# Substitutions in a nanobody against a DUF6922 protein

An exposed tryptophan, a cluster of aspartates and a helix face mixing greasy and polar side chains make a demanding site: a binder must cover the nonpolar surface without stranding polar groups that would otherwise bond to water. This site belonged to a DUF6922 domain-containing protein from the Microgenomates group, and the binder was a nanobody. All structures and binding outcomes here were computed, with no affinity measurements behind them.

Target sequence, possibly one domain of the protein: MRSSQNKIPPFLQGVLWSTKIENLDPRDDKIYIINQVLSYGSLSMIKWLFQTYPKETICDVFLHHPIKDYFPSRFNLVKNYLLKLENRNLDPKSYVKNIPRNFR

Starting nanobody: QVQLQESGGGLVQAGGSLRLSCAASGHTSSLNASGWFRQAPGKEREFVGAITLIDGSTSYADSVKDRFTISRDNAKNTVYLEMNNLKPEDTAVYYCAAQRFRRSRPVTSNYTTYWGQGTQVTVSS

Predicted structure:
């Protein structure tokens, strides 16, 4: 965060879709960036995330600023494998959302 | 608080066109962006394109760039996805999404994402 590498790479635009990437700041917008990438970023985007932010920062956002937008398998991956929080009792209802599949 | 309803899906031959609609109802005046996503069977949800609602700027996935266009009718609170030159690989359930973004700089954003229920697009060869 203190380095001159504070530009967000363009390949993240599809995950960070609600604004132009050039309008995002990695410090000011870290909660949006971390949550979007954790909840449905590709593995390469997740790699970028851990290269950009300290693991402690990512973990703090995951624990204290959750979004309810995870598939159950992605929540399990992030909690237990990426962040190593397998011994932490987290309520899935704060993280997991069923996206509607009904259509005509 | 916000409900999204997609429409306009169906069966079309390769090379054909469809226009999808996403009608928003409820508290829509504070939405920041709207987007289109798709999910084919057995695959993860994939970004298609988005429009920022304040300045109308758009972005698209490389696979649909030049073929798909997003537009908005503010009077109807409706966002459109115009799909041209459709290919069998465009077959998917298409979802619209909208995001409300509360921003206090330089701090955390509270935000909410709303999802529609999806509309099937099938492109036959």

Residues are numbered sequentially along each chain, not by an antibody scheme. Initially, nanobody framework and CDR residues surrounded target W17, while CDR3 reached target D28, D29 and the helix carrying Y32 and Q36. Every substitution was in the nanobody, and each trial was built on and compared with the current lead.

Trial 1. N to Y at position 32 replaced a CDR1 residue that only grazed target S18. Predicted binding was improved, and this design became the current lead. The tyrosine packed against S18, nanobody T52 gained a hydrogen bond to the S18 backbone, and nanobody S59 met target Q13, although nanobody Q99 lost its packing on S18. The broad ring probably covered this loop better than a short amide could.

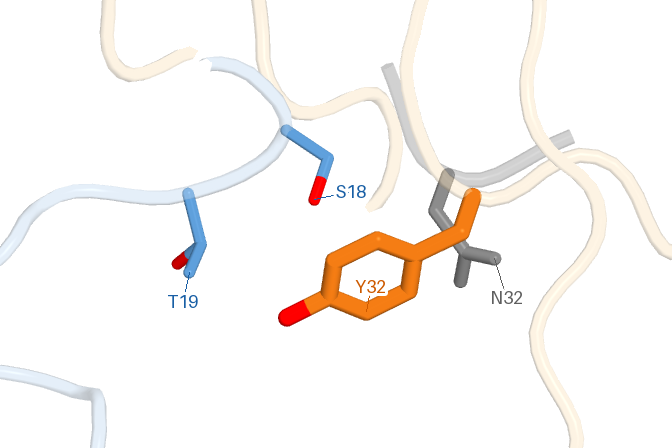
N to Y at position 32 near target S18 and T19, with the old side chain gray, the new one orange and target residues blue. These views use one predicted model apiece and draw its polar contacts as dashes; the text counts only contacts that most of the models share.

Trial 2. T to L at position 52, in CDR2, removed the threonine bonded to the backbone of target S18. The substitution was expected to reduce affinity. Leucine packed on target S18 and K20, and nanobody S59 lost contact with target Q13. Nonpolar bulk was apparently a poor exchange for a small hydroxyl-bearing side chain beside this polar loop.

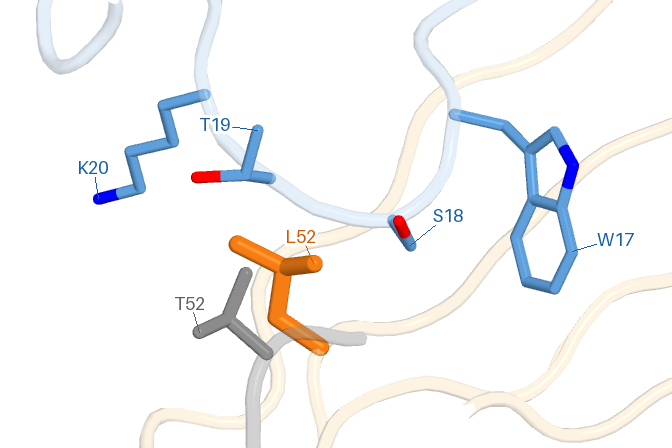
T to L at position 52, with target W17, S18, T19 and K20.

Trial 3. F to Y at position 101 was combined with Y to V at position 111, both in CDR3. F101 had rested on target S18 and Y32; Y111 had lain against target Y32, N35, Q36 and I67, hydrogen-bonding to Q36. Predicted binding was sharply reduced. Y101 made no stable contact, and V111 reached only target Y32. Lost coverage of the helix was a likely cause, though the two effects could not be separated.

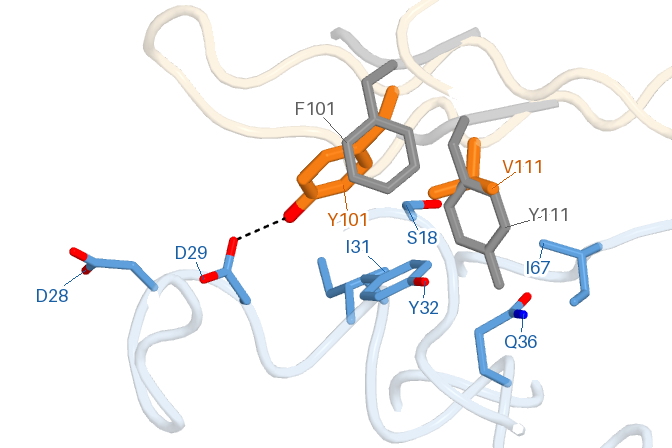
Y to V at position 111 and F to Y at position 101, with target S18, D28, D29, I31, Y32, Q36 and I67.

Trial 4. R to K at position 103 altered a CDR3 arginine that had paired with target D29 in the starting design but had no lasting contact in the current lead. Predicted binding was essentially unchanged. Lysine also stayed free of the target, and nanobody W115 lost its packing on target Y40. Exchanging one unengaged positive side chain for another seemed to matter little.

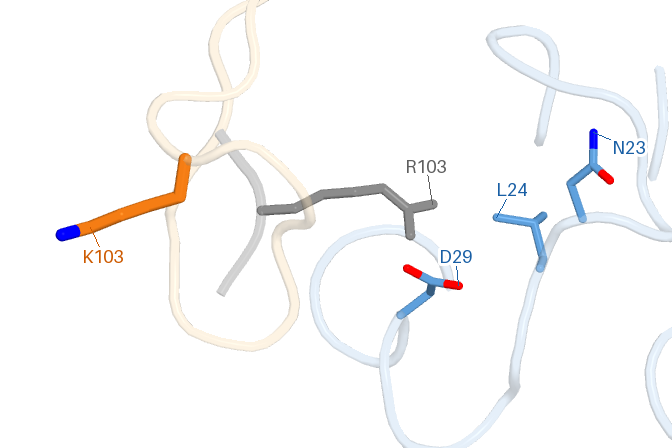
R to K at position 103, with target N23, L24 and D29.

Trial 5. S to D at position 57 put a negative charge where a CDR2 serine had touched target K20. No appreciable change in affinity was predicted. Aspartate packed against the lysine without forming a salt bridge, while the nanobody lost the T52 bond to target S18 and the W115 packing on target Y40. Merely bringing opposite charges close was apparently not enough.

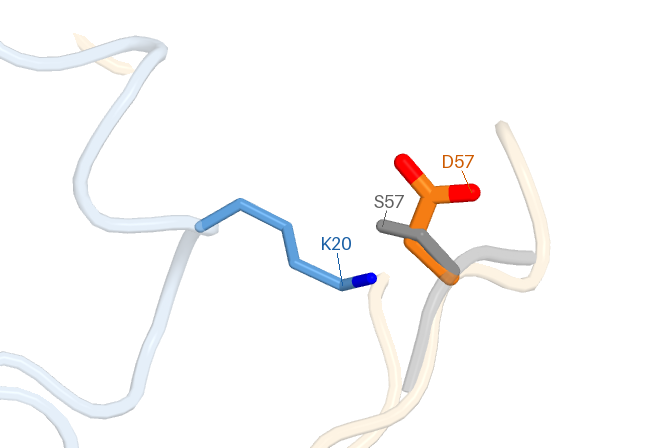
S to D at position 57, with target K20.

Trial 6. N to Q at position 110 accompanied Y to F at position 111. In CDR3, N110 had brushed target H65, while Y111 had spanned the helix face and bonded to target Q36. Together they were expected to reduce affinity. Q110 found no steady partner, and F111 packed on target I31, Y32, N35 and I67 but left Q36. This trial alone could not show which substitution was responsible.

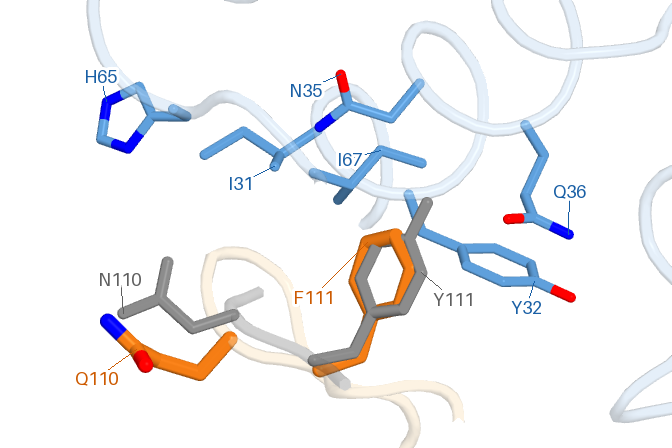
Y to F at position 111 and N to Q at position 110, with target I31, Y32, N35, Q36, H65 and I67.

Trial 7. A to R at position 97 and F to I at position 101 changed CDR3 residues that had packed on target W17 and on target S18 and Y32, respectively. Predicted binding fell steeply. The complex could not be modelled reliably, leaving no contacts to interpret. A long, charged arginine might have crowded the tryptophan, but losing the phenyl ring could also have contributed.

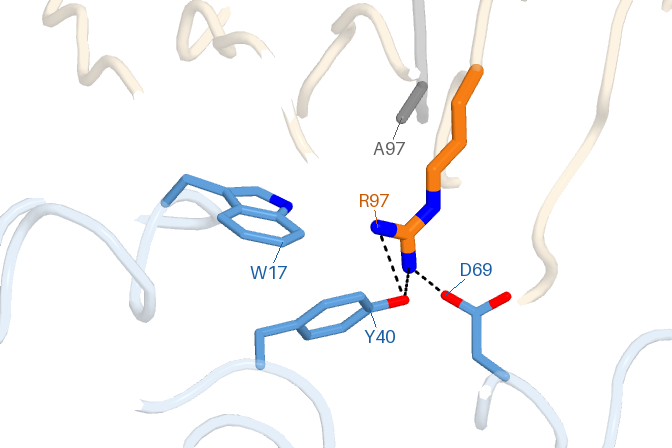
A to R at position 97, with target W17, Y40 and D69.

Trial 8. Y to F at position 111, now alone, removed the hydroxyl from the tyrosine bonded to target Q36. Predicted binding stayed about the same. Phenylalanine kept the packing on target Y32, N35, Q36 and I67, though nanobody Q99 lost its bond to target S18. The ring therefore seemed more important than the hydroxyl, and the loss in trial 6 probably arose from Q110 or from the combination.

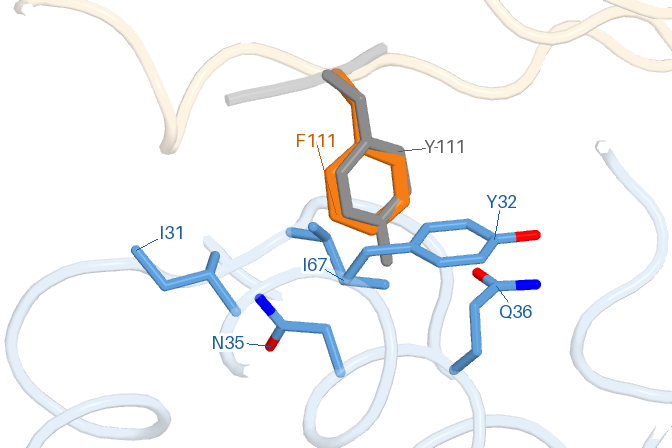
Y to F at position 111, with target I31, Y32, N35, Q36 and I67.

Trial 9. S to E at position 34 lengthened and charged a CDR1 residue at the fringe of target W17. This left predicted binding effectively unchanged. Glutamate made equally marginal contact, while nanobody V107 gained packing on target D28. The side chain probably lay too far outside the interface for its charge to count.

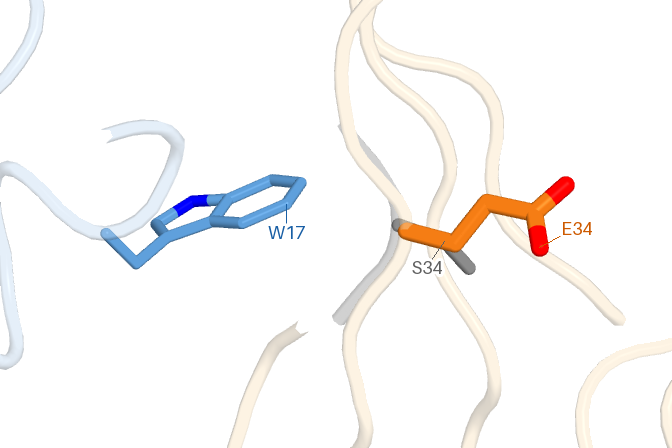
S to E at position 34, with target W17.

Trial 10. S to V at position 34 came with S to N at position 59. The first serine had skimmed target W17; the second, in CDR2, had packed on target Q13. The pair was expected to enhance affinity, and both substitutions joined Y32 in the current lead. V34 remained peripheral, whereas N59 kept the Q13 contact and added a hydrogen bond to the W17 backbone. That bond offered a plausible explanation, although neither substitution was tested alone.

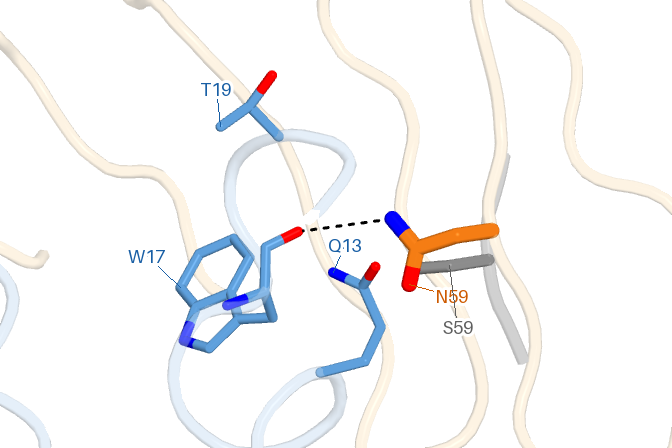
S to N at position 59, with target Q13, W17 and T19.

Trial 11. A to V at position 33 enlarged a CDR1 residue lying against target S18. Predicted binding was greatly reduced. Valine touched both W17 and S18, and nanobody Y95 met target F103, but nanobody Y32 and T52 lost their contacts with S18, and nanobody A50 lost W17. The branched side chain probably wedged the target loop away from its other partners.

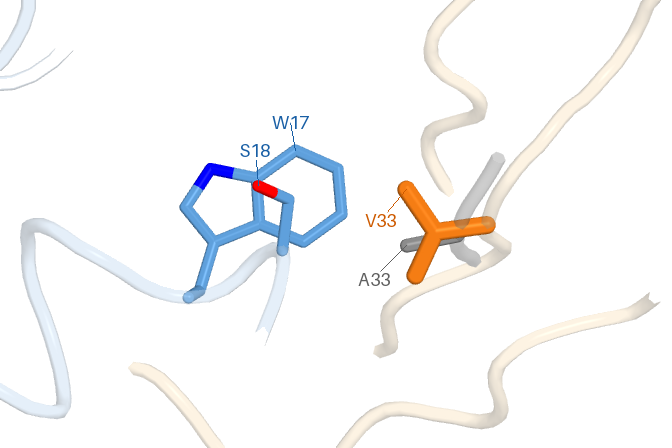
A to V at position 33, with target W17 and S18.

Trial 12. N to D at position 59 replaced the amide that touched target Q13 and bonded to the W17 backbone. A large loss of affinity was predicted. Aspartate kept the packing but not the bond. Although nearly identical to asparagine in shape, it could not donate a side-chain hydrogen bond, and its charge might have been unfavorable near a backbone carbonyl.

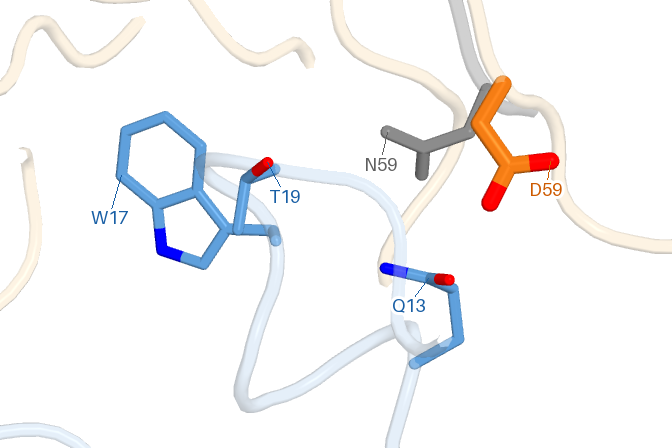
N to D at position 59, with target Q13, W17 and T19.

Trial 13. Y to W at position 111 enlarged the ring resting on target Y32, N35, Q36 and I67. This was expected to reduce affinity substantially. Tryptophan reached target I31 but left Q36, which also lost its hydrogen bond with nanobody Q99; nanobody S57 gained packing on target K20. Since phenylalanine had been tolerated, the indole's size and shape were likelier culprits than the missing hydroxyl.

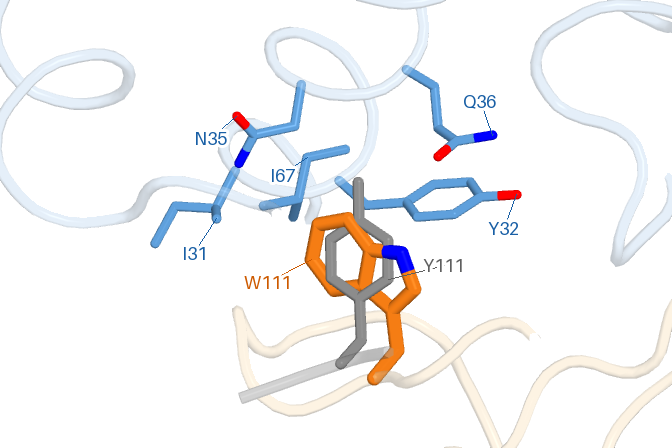
Y to W at position 111, with target I31, Y32, N35, Q36 and I67.

Trial 14. A to L at position 33 again replaced the alanine against target S18. Predicted binding was severely reduced, and no trustworthy binding arrangement emerged. Together with the valine result, this suggested there was little room here beyond a methyl group.

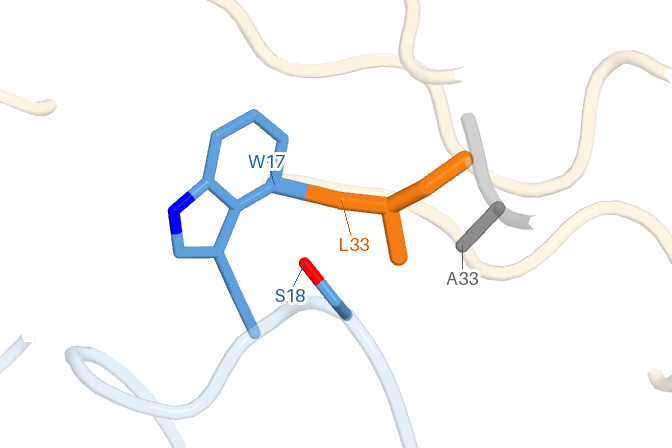
A to L at position 33, with target W17 and S18.

Trial 15. T to D at position 58, in CDR2, was paired with A to V at position 97. T58 had lightly touched target K20, and A97 had packed on target W17. The result was reduced predicted binding. Both new residues kept the same contacts, which therefore did not explain the loss. Crowding by valine was possible, but the added charge could not be excluded.

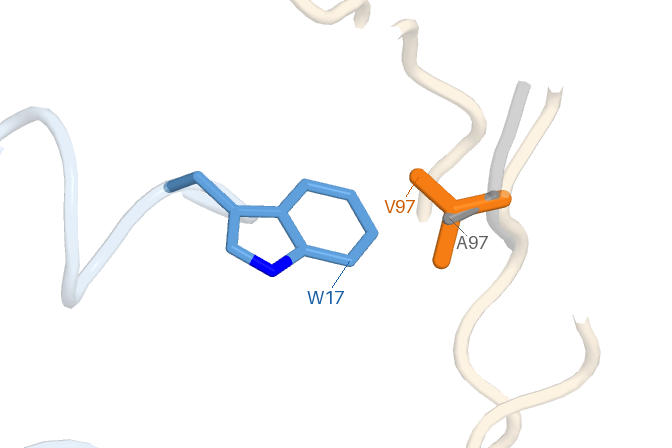
A to V at position 97, with target W17.

Trial 16. G to M at position 35, in CDR1, was combined with R to F at position 105, in CDR3. G35 had just reached target W17, while R105 had formed a salt bridge with target D29 and a hydrogen bond to the N23 backbone. Predicted binding dropped markedly. The nanobody shifted: M35 packed on W17 while nanobody A50 and A97 lost it, and F105 lay against target I31, Y32, N35 and I67. Crowding at the tryptophan, loss of the charged anchor, or both could have been responsible.

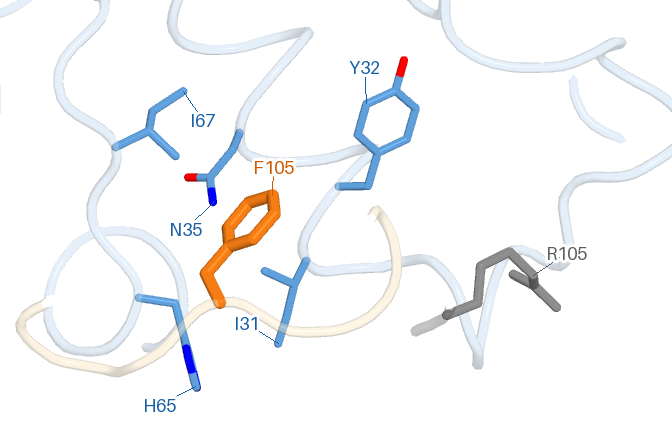
R to F at position 105, with the old binder overlaid on the new pose and target I31, Y32, N35, H65 and I67 drawn.

Trial 17. V to L at position 34 and F to L at position 101 changed a marginal neighbor of target W17 and the ring packed on target Y32. Affinity was expected to decrease. L34 stayed marginal and L101 had no persistent contact. Nanobody Q99 lost its bond to target Q36, and gains elsewhere, including a salt bridge from nanobody R105 to target D28, did not compensate. Lost ring packing was a plausible cause, though it was not isolated.

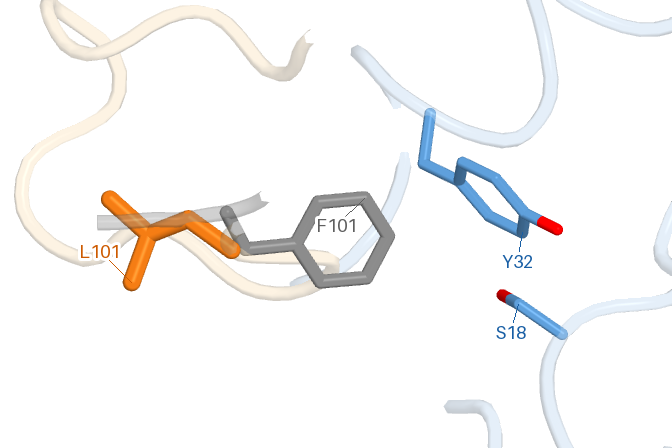
F to L at position 101, with target S18 and Y32.

The best design overall came from trial 10, carrying N to Y at position 32, S to V at position 34 and S to N at position 59. Its interface was confidently modelled, and its predicted binding was much improved over the start.

Final nanobody: QVQLQESGGGLVQAGGSLRLSCAASGHTSSLYAVGWFRQAPGKEREFVGAITLIDGSTNYADSVKDRFTISRDNAKNTVYLEMNNLKPEDTAVYYCAAQRFRRSRPVTSNYTTYWGQGTQVTVSS

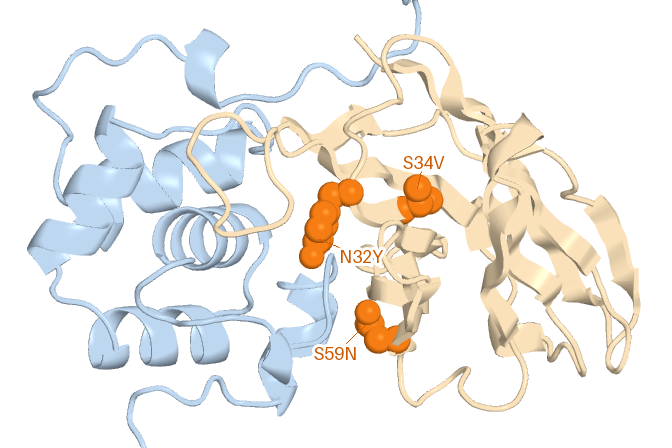
The whole final complex, with the target pale blue, the nanobody pale orange and side chains differing from the start as orange spheres.

Against this target, the predictions favored a snug enclosure for target W17, built from nanobody F37, F47, A50, A97 and Q99. Along the same target loop, they favored tyrosine at nanobody position 32, alanine at 33, a small hydrogen-bonding residue at 52 and an amide rather than an acid at 59. On the helix, they favored tyrosine or phenylalanine at nanobody position 111, beside Q99's hydrogen bonds. Keeping nanobody F101 on target Y32 and R105 on target D29 also looked prudent, although these were changed only alongside other residues. The main things to avoid were added bulk near target W17 and S18, an oversized ring at nanobody position 111, and the loss of hydrogen-bonding partners for the target's backbone.